# Editing a minibinder against bacterial gluconokinase

The target was bacterial gluconokinase: MVIIVMGVSGCGKTTIGQSLADAFGWDFQEGDVLHPQANIDKMSAGIPLDDDDRWPWLDRIAAWIRDEHAHHRQGVVSCSALKRRYRDRLRLADADVGFVYIQVSRSELERRTRQRHHFMPTSLLDSQLQTLEEPAPDEDALTVSGEATIATLIDEVSRWLAARAHH

The starting minibinder was: GLDKLIKKAKKYVKAKNPTDEELDELIDAGRDFKDDLDDEEFVKELKKEFKEEGLTDKQFNKVMFIFYFIFF

The predicted pose of the binder on its target:
Amino acid sequence: MVIIVMGVSGCGKTTIGQSLADAFGWDFQEGDVLHPQANIDKMSAGIPLDDDDRWPWLDRIAAWIRDEHAHHRQGVVSCSALKRRYRDRLRLADADVGFVYIQVSRSELERRTRQRHHFMPTSLLDSQLQTLEEPAPDEDALTVSGEATIATLIDEVSRWLAARAHH
Amino acid sequence: GLDKLIKKAKKYVKAKNPTDEELDELIDAGRDFKDDLDDEEFVKELKKEFKEEGLTDKQFNKVMFIFYFIFF
Repeated sequence: MVIIVMGVSGCGKTTIGQSLADAFGWDFQEGDVLHPQANIDKMSAGIPLDDDDRWPWLDRIAAWIRDEHAHHRQGVVSCSALKRRYRDRLRLADADVGFVYIQVSRSELERRTRQRHHFMPTSLLDSQLQTLEEPAPDEDALTVSGEATIATLIDEVSRWLAARAHH
Repeated sequence: GLDKLIKKAKKYVKAKNPTDEELDELIDAGRDFKDDLDDEEFVKELKKEFKEEGLTDKQFNKVMFIFYFIFF
């Protein structure tokens, strides 16, 4: 089983993803570390990525998911996964993949990122919000509030996992 | 510590084509300071130390982008 913790920059993917992995005794992977250097260079220059930039990155995340399943490990990976077709590509890595979407209001995202604007272009957040296709009801995804406590989020995800599994 | 972070940052930003390993080493060195990166006084102090080590503002800004992008 791999959980993909998704959402826009500033939603808490890394903190929440690490906390879930720690609570479950699962592996944790920061998905943004897997970007090719060319993507990091492009984003740091304030230029949004296109789909062609994202496919090699998403394929590296998919490879990590396949490796976890091949070795019978459980894991959490953070990935923005903003479009349904990105999520569909990641689901092809293995049948036992689920998404946790961290929903945060625009005003709260702006408040969290205000001090970071000197180093994080505001165009990145705007581009991600414009790109975001929230998970549809027919997707295997749980929506949680990025403004809830970590303990509340762990409980919600634990109940969702139990409902998905026979155990 | 800060000495390790500055060493890895210098290696990364001075490389013509930094490798995935050089990026990973920078990220690992910065991970211990994740909570400090939202502290304005810590960031100002870090920028000052980068300047003392001969790094440009552009190089510092690139390192800070990487930390914010990866950790947040």

All structures and binding effects here were predicted by a model, and experiments might show something different.

## Binder contacts around target V33, F119 and R116

The first design was D24H+V43L+I70L. Binder D24 grazed target V33, V43 rested on target F119, and I70 packed against target D32 and V33 while its backbone hydrogen-bonded to target T14. Predicted affinity was lower than for the starting sequence, which remained the template (the best design so far). No reliable complex emerged. Even conservative hydrophobic swaps change shape, so a poorer fit at 43 or 70 was plausible.

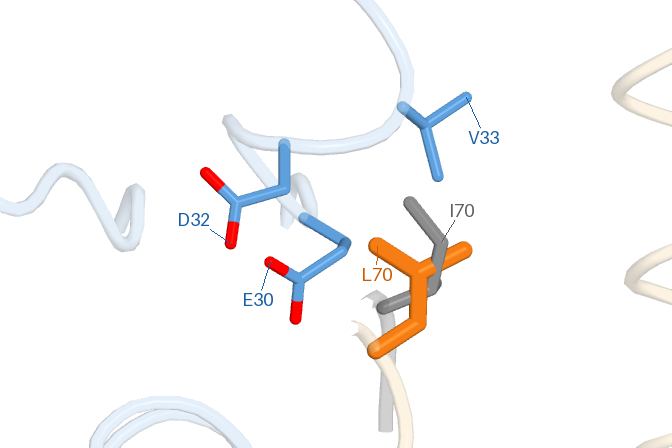
I70L is shown near target E30, D32 and V33, with the old side chain gray, the new one orange and target residues blue. Only one of the repeated predictions is pictured each time, with dashes for its possible hydrogen bonds; some don't hold up in repeat predictions, and the text doesn't count them.

Next came K62A+M64N+F72M. Binder K62 formed a salt bridge with target D41, and M64 lay against target F119. The terminal F72 packed on target R116 and made a backbone hydrogen bond to target G10. This design was expected to be a much weaker binder, and the model could not place it confidently. Losing a charge pair while putting a polar amide beside an aromatic ring may have been too costly.

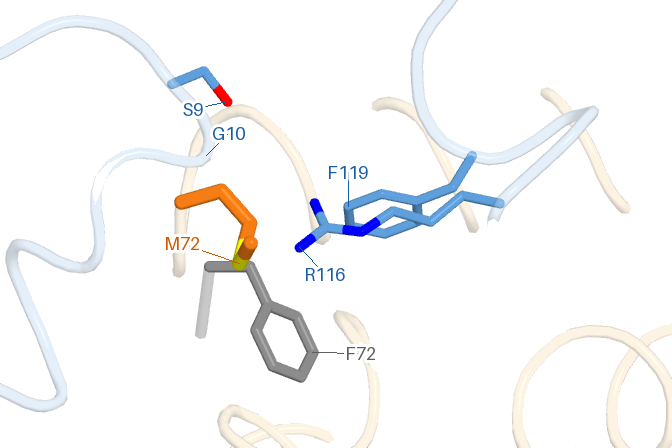
F72M is shown with target S9, G10, R116 and F119.

D38A+V43W+I70Y removed binder D38's salt bridge to target R116 and enlarged the side chains touching target F119 (V43) and target D32 and V33 (I70). It underperformed badly in silico, with no dependable pose. Two large aromatics in place of compact, branched residues could have crowded the interface.

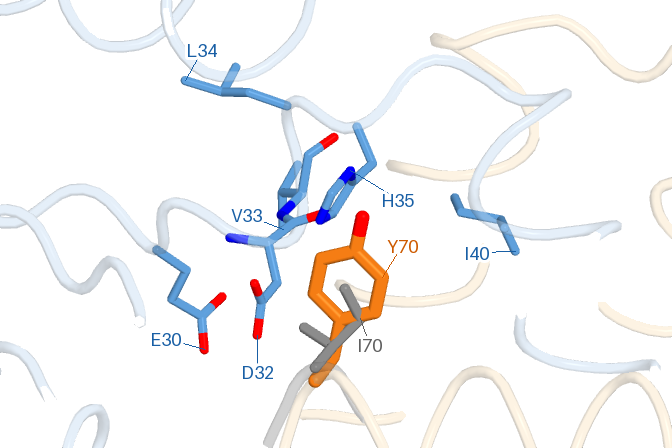
I70Y, laid onto the earlier pose, is shown near target E30, D32, V33 and H35.

In D38N+E40Q+N61H, two binder acids became amides: D38, paired with target R116, and E40, which packed on target Q115. Binder N61 had touched target F119. The combination was far less likely to bind, by the model, and its placement was uncertain. Neutralizing both acids near a target arginine, or fitting a ring at 61, might have been responsible.

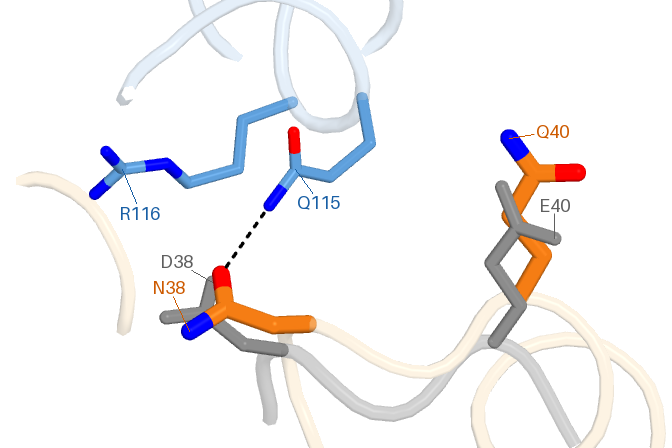
D38N and E40Q are shown with target Q115 and R116.

## Binder helices 2 and 4 and the target surface from D32 to M43

L23Y+D32E+Y68F followed. Binder L23 only brushed target V33, the binder's own D32 had no steady target contact, and Y68 packed on target R116, F119 and M120. The set was computed to be favorable and became the template.

The new Y23 hydrogen-bonded to the backbone of target D32 and packed on target V33, Q37 and I40. Binder F68 kept the tyrosine's partners, E32 still had none, and F69 picked up target I40. Y23 seemed the likeliest contributor, since a tyrosine can cover nonpolar surface while its hydroxyl reaches a backbone group, but no design isolated it.

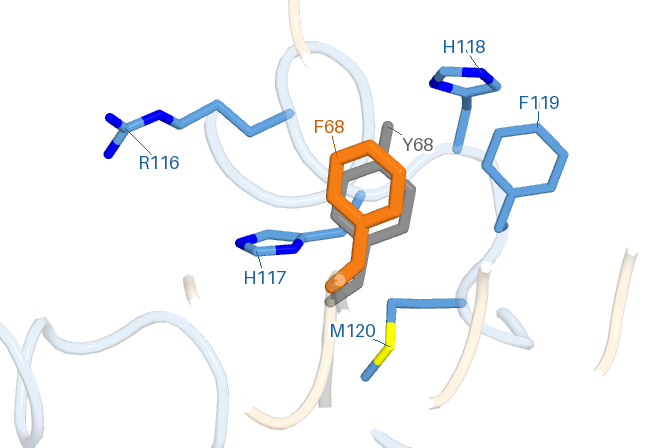
Y68F is shown beside the target stretch from R116 to M120.

Y23A+K62I+F69L altered that tyrosine, binder K62 (paired with target D41), and binder F69, which touched target D32, H35, I40, M43 and M120. Predicted affinity fell steeply, and no trustworthy pose was found. Alanine could supply neither the tyrosine's reach nor its hydrogen bond, and isoleucine could not form a salt bridge, so either loss might have explained the drop.

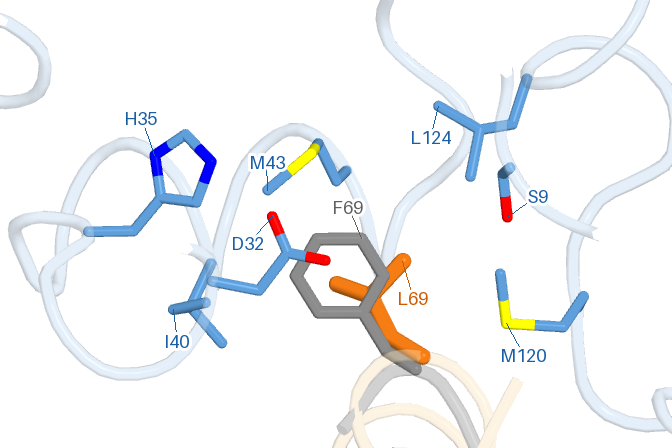
F69L, laid onto the earlier pose, is shown with target D32, H35, I40, M43 and M120.

With Y23H+F60P+F68R, the edits fell on binder Y23, next to target V33 and I40, and on F60 and F68, both against target F119. The model rated this design much less likely to bind and left its position unresolved. Proline lacks the backbone NH that a helix relies on, and arginine at 68 would have brought positive charge close to target R116. Histidine may also have been too short to replace tyrosine.

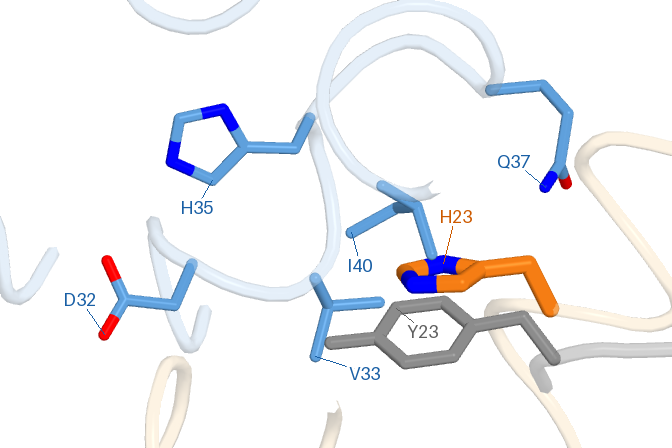
Y23H is shown with target D32, V33, H35, Q37 and I40.

I66M+F68Y+F69Y stayed within binder helix 4. I66 packed on target I40, F68 on target R116, F119 and M120, and F69 on the patch around target M43. The result was computed to be strongly unfavorable, without a credible complex. Tyrosine at 68 had been compatible with the starting pose, so suspicion fell more on an extra hydroxyl in the enclosed spot at 69, or on the flexible methionine at 66.

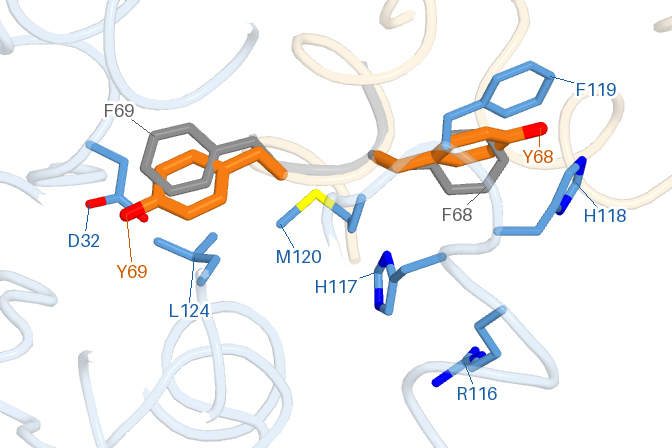
F69Y and F68Y, laid onto the earlier pose, are shown near target D32, R116, F119, M120 and L124.

D24N+I27K+I70L changed the binder residues around target V33: D24 touched it lightly, I27 packed on it, and I70 contacted both it and target D32. A much weaker binder was expected, and the docking was unreliable. Lysine probably suited the valine's nonpolar surface poorly, although I70L was also shared with the first design.

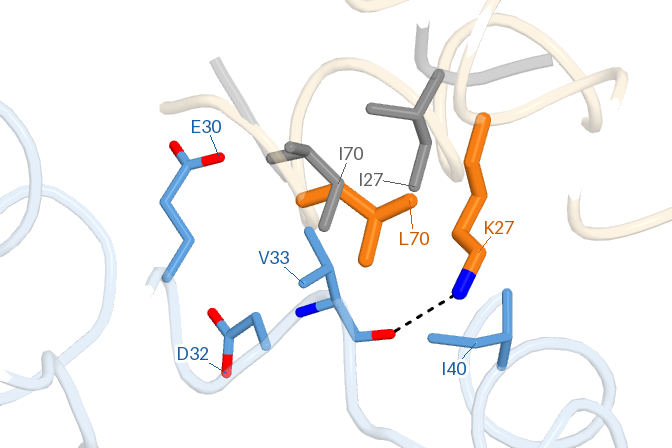
I70L and I27K are shown with target E30, D32, V33 and I40.

The next design was Y12F+N61T+F69P. Binder Y12 packed on and hydrogen-bonded to target Q37, N61 now only skimmed target F119, and F69 lay between target D32 and M120. It underperformed by a wide margin in silico, yielding no firm pose. Phenylalanine at 12 lacked the hydrogen-bonding hydroxyl, and proline at 69 probably distorted the helix carrying much of the interface.

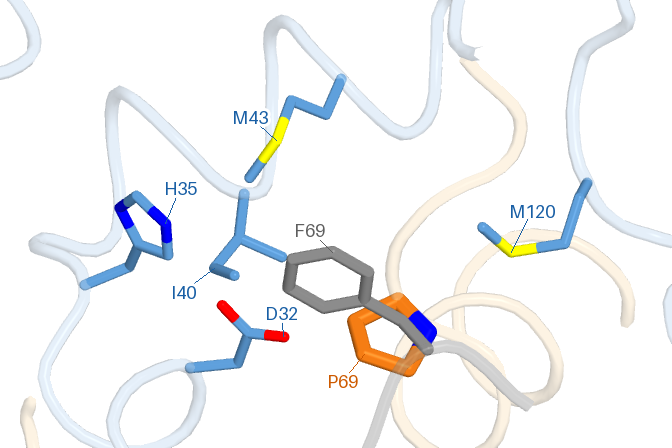
F69P, laid onto the earlier pose, is shown with target D32, H35, I40, M43 and M120.

## Polar contacts with target Q37, D41 and R60

P18N+Y23F+K62Y replaced binder P18, which packed on target Q37, along with Y23, bonded to the target D32 backbone, and K62, the partner of target D41. Predicted affinity was far lower, and the model settled on no convincing arrangement. Y23F kept the ring and dropped only the hydroxyl, which hinted that the hydrogen bond mattered, but the lost salt bridge or a looser loop at 18 could equally have been responsible.

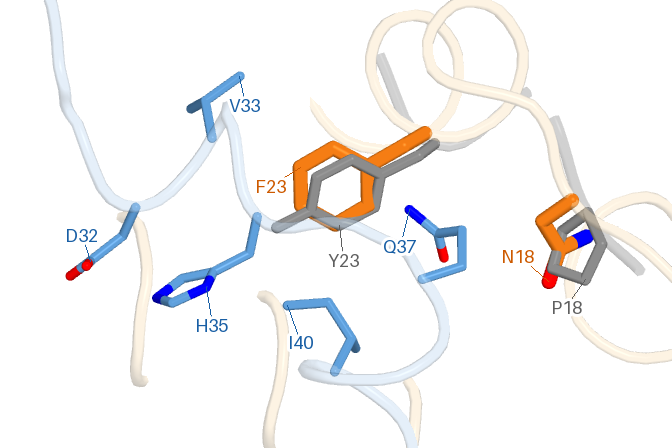
Y23F and P18N, laid onto the earlier pose, are shown with target D32, V33, H35, Q37 and I40.

Y12L+D20W+K62A involved the binder's hydrogen bond from Y12 to target Q37 and its salt bridges from D20 to target R60 and from K62 to target D41. This set was computed to be highly unfavorable, and its binding mode stayed undefined. None of the replacements could reproduce those polar links, which probably helped orient the binder.

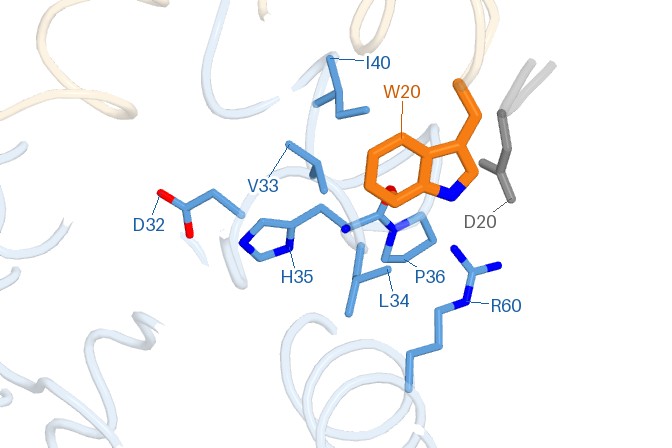
D20W is shown with target R60, I40 and the stretch from D32 to P36.

Then came P18E+Y23I+M64V. Binder P18 and Y23 both touched target Q37, with Y23 also covering target V33 and I40, while M64 met target F119. By the model, binding became far less likely, with no pose it could support. Isoleucine and valine are shorter than the residues they replaced and branch near the backbone, so they may have fallen short of the target.

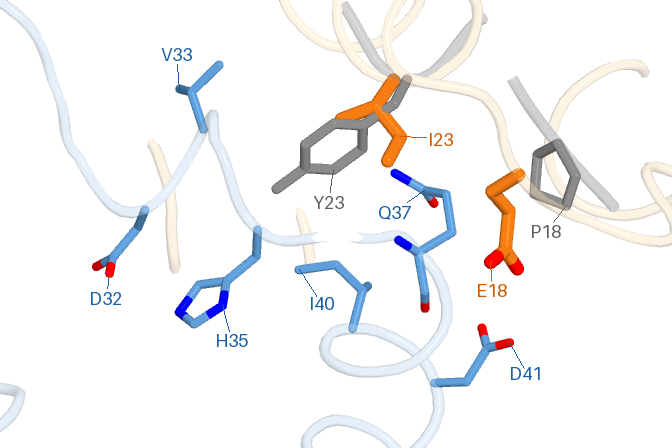
Y23I and P18E, laid onto the earlier pose, are shown near target D32, V33, Q37, I40 and D41.

## The binder's C-terminal end and its neighbors

V43Y+K62Y+F72L edited binder V43 on target F119, K62 opposite target D41, and F72 against target R116. The design was expected to be a far weaker binder and could not be positioned with confidence. Every design that replaced K62 had fared very poorly, consistent with a useful salt bridge, though the bulk at 43 offered another explanation.

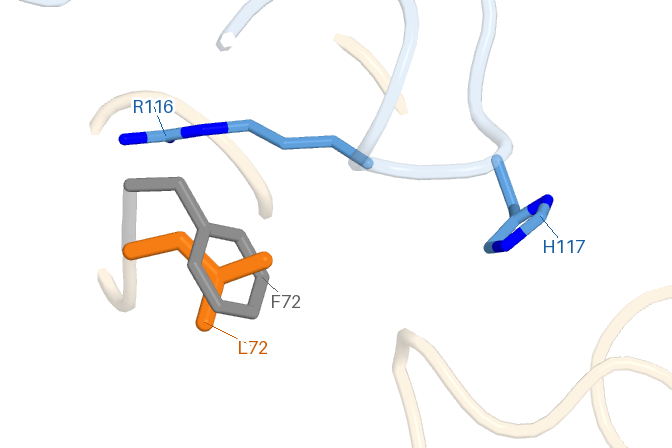
F72L is shown beside target R116 and H117.

D38N+F67H+F69L came next. In this template, binder D38 only grazed target R116, F67 had no steady target contact, and F69 touched target D32, H35, I40, M43 and M120. The design outperformed the template in silico and replaced it.

N38 lightly touched target Q115 and R116, H67 made no lasting contact, and L69 retained only target D32 and M120, while binder I70 gained target E30. These contacts did not clearly explain the gain. D38N and F69L had each appeared in a much poorer design, which suggested that their companion edits or the earlier background had caused those losses.

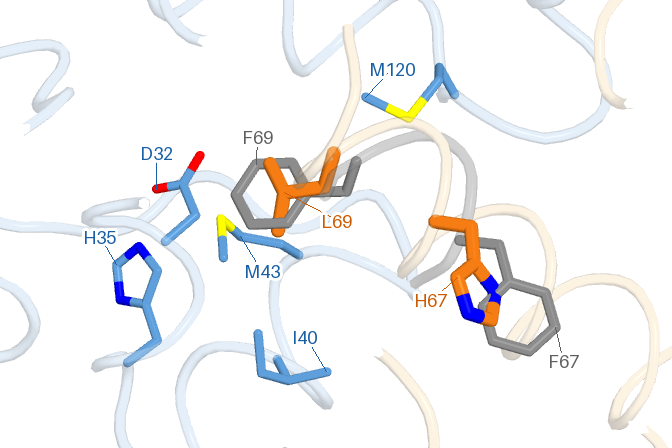
F69L and F67H are shown with target D32, H35, I40, M43 and M120.

In L2F+D24L+F72G, binder L2 had no steady partner on the target, D24 was barely in reach of target V33, and F72 packed on target R116. Predicted affinity was higher, and this became the template.

F2 stayed off the interface, L24 packed on target V33, and the G72 backbone hydrogen-bonded to target R116. Leucine plausibly suited the valine better than an acid did, and glycine may have freed the terminus to approach the arginine. Their separate contributions were unknown.

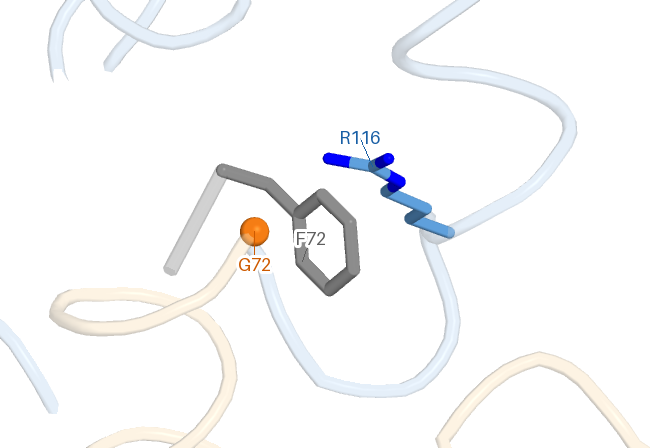
F72G is shown next to target R116.

D20E+V43E+I66M lengthened the binder acid paired with target R60 and replaced V43, on target F119, and I66, on target I40. The combination was computed to be very unfavorable, leaving no well-defined complex. A charge against target F119 was a likely liability, and the longer side chains at 20 and 66 may have fitted poorly despite their similar chemistry.

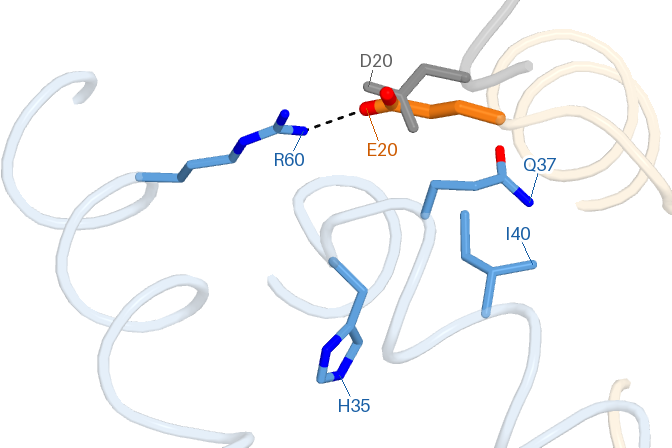
D20E is shown with target H35, Q37, I40 and R60.

F65A+I70L+G72A changed binder F65, which packed on target M43, S44, M120, P121 and L124. It also changed I70, against target T14, E30, D32 and V33, and G72, bonded to target R116. The design underperformed severely in silico, and no reliable pose remained. Removing the F65 ring probably emptied a central hydrophobic site, although the other edits could have contributed.

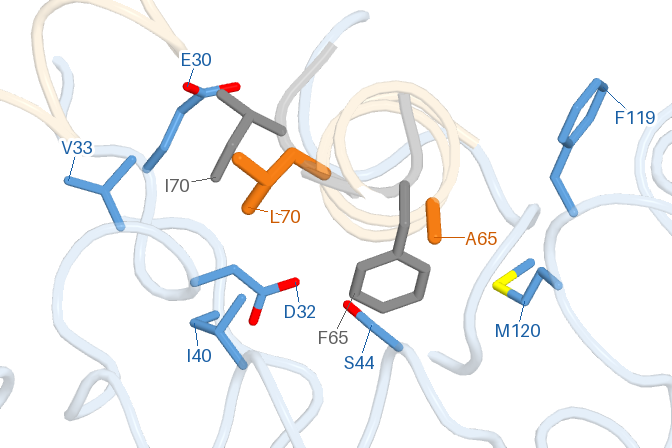
F65A and I70L are shown near target E30, D32, V33, S44, F119 and M120.

## The whole interface

The best design carried L23Y+D32E+Y68F, D38N+F67H+F69L and L2F+D24L+F72G. It had a confidently modelled interface and was expected to be a much stronger binder than the start.

Its sequence was: GFDKLIKKAKKYVKAKNPTDEEYLELIDAGREFKDDLNDEEFVKELKKEFKEEGLTDKQFNKVMFIHFLIFG

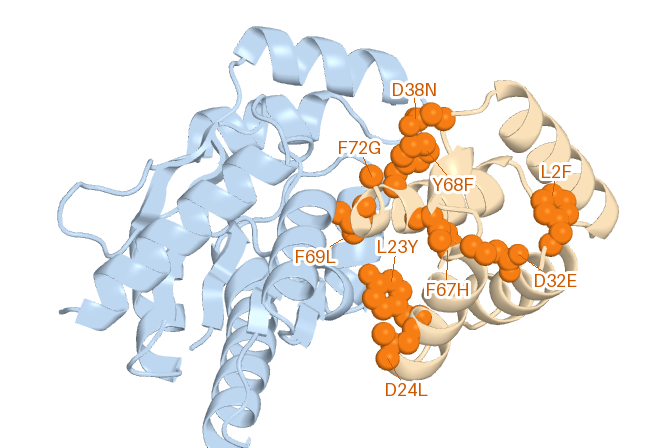
The final complex is shown with the target pale blue, the binder pale orange and the side chains that differ from the start as orange spheres.

The predictions favored a hydrophobic face on binder helix 4. F65 covered the patch around target M43, M120 and L124, and I66 met target I40. F60, M64 and F68 gathered around target F119, joined by a compact V43 from helix 3. Leucine sufficed at 69, while isoleucine at 70 and glycine at 72 accompanied backbone hydrogen bonds to target T14 and R116. On helix 2, the model favored nonpolar L24 and I27 against target V33, and a tyrosine at 23 that combined packing with a hydrogen bond to the target D32 backbone. The polar links that persisted were binder Y12 to target Q37, D20 to target R60 and K62 to target D41.

The predictions disfavored designs that removed those links, replaced Y23 or I70, shrank F65, enlarged V43, put proline in helix 4, or placed charge against target V33 or F119. Because edits always came in groups, these were patterns across designs, and no single edit's effect was established.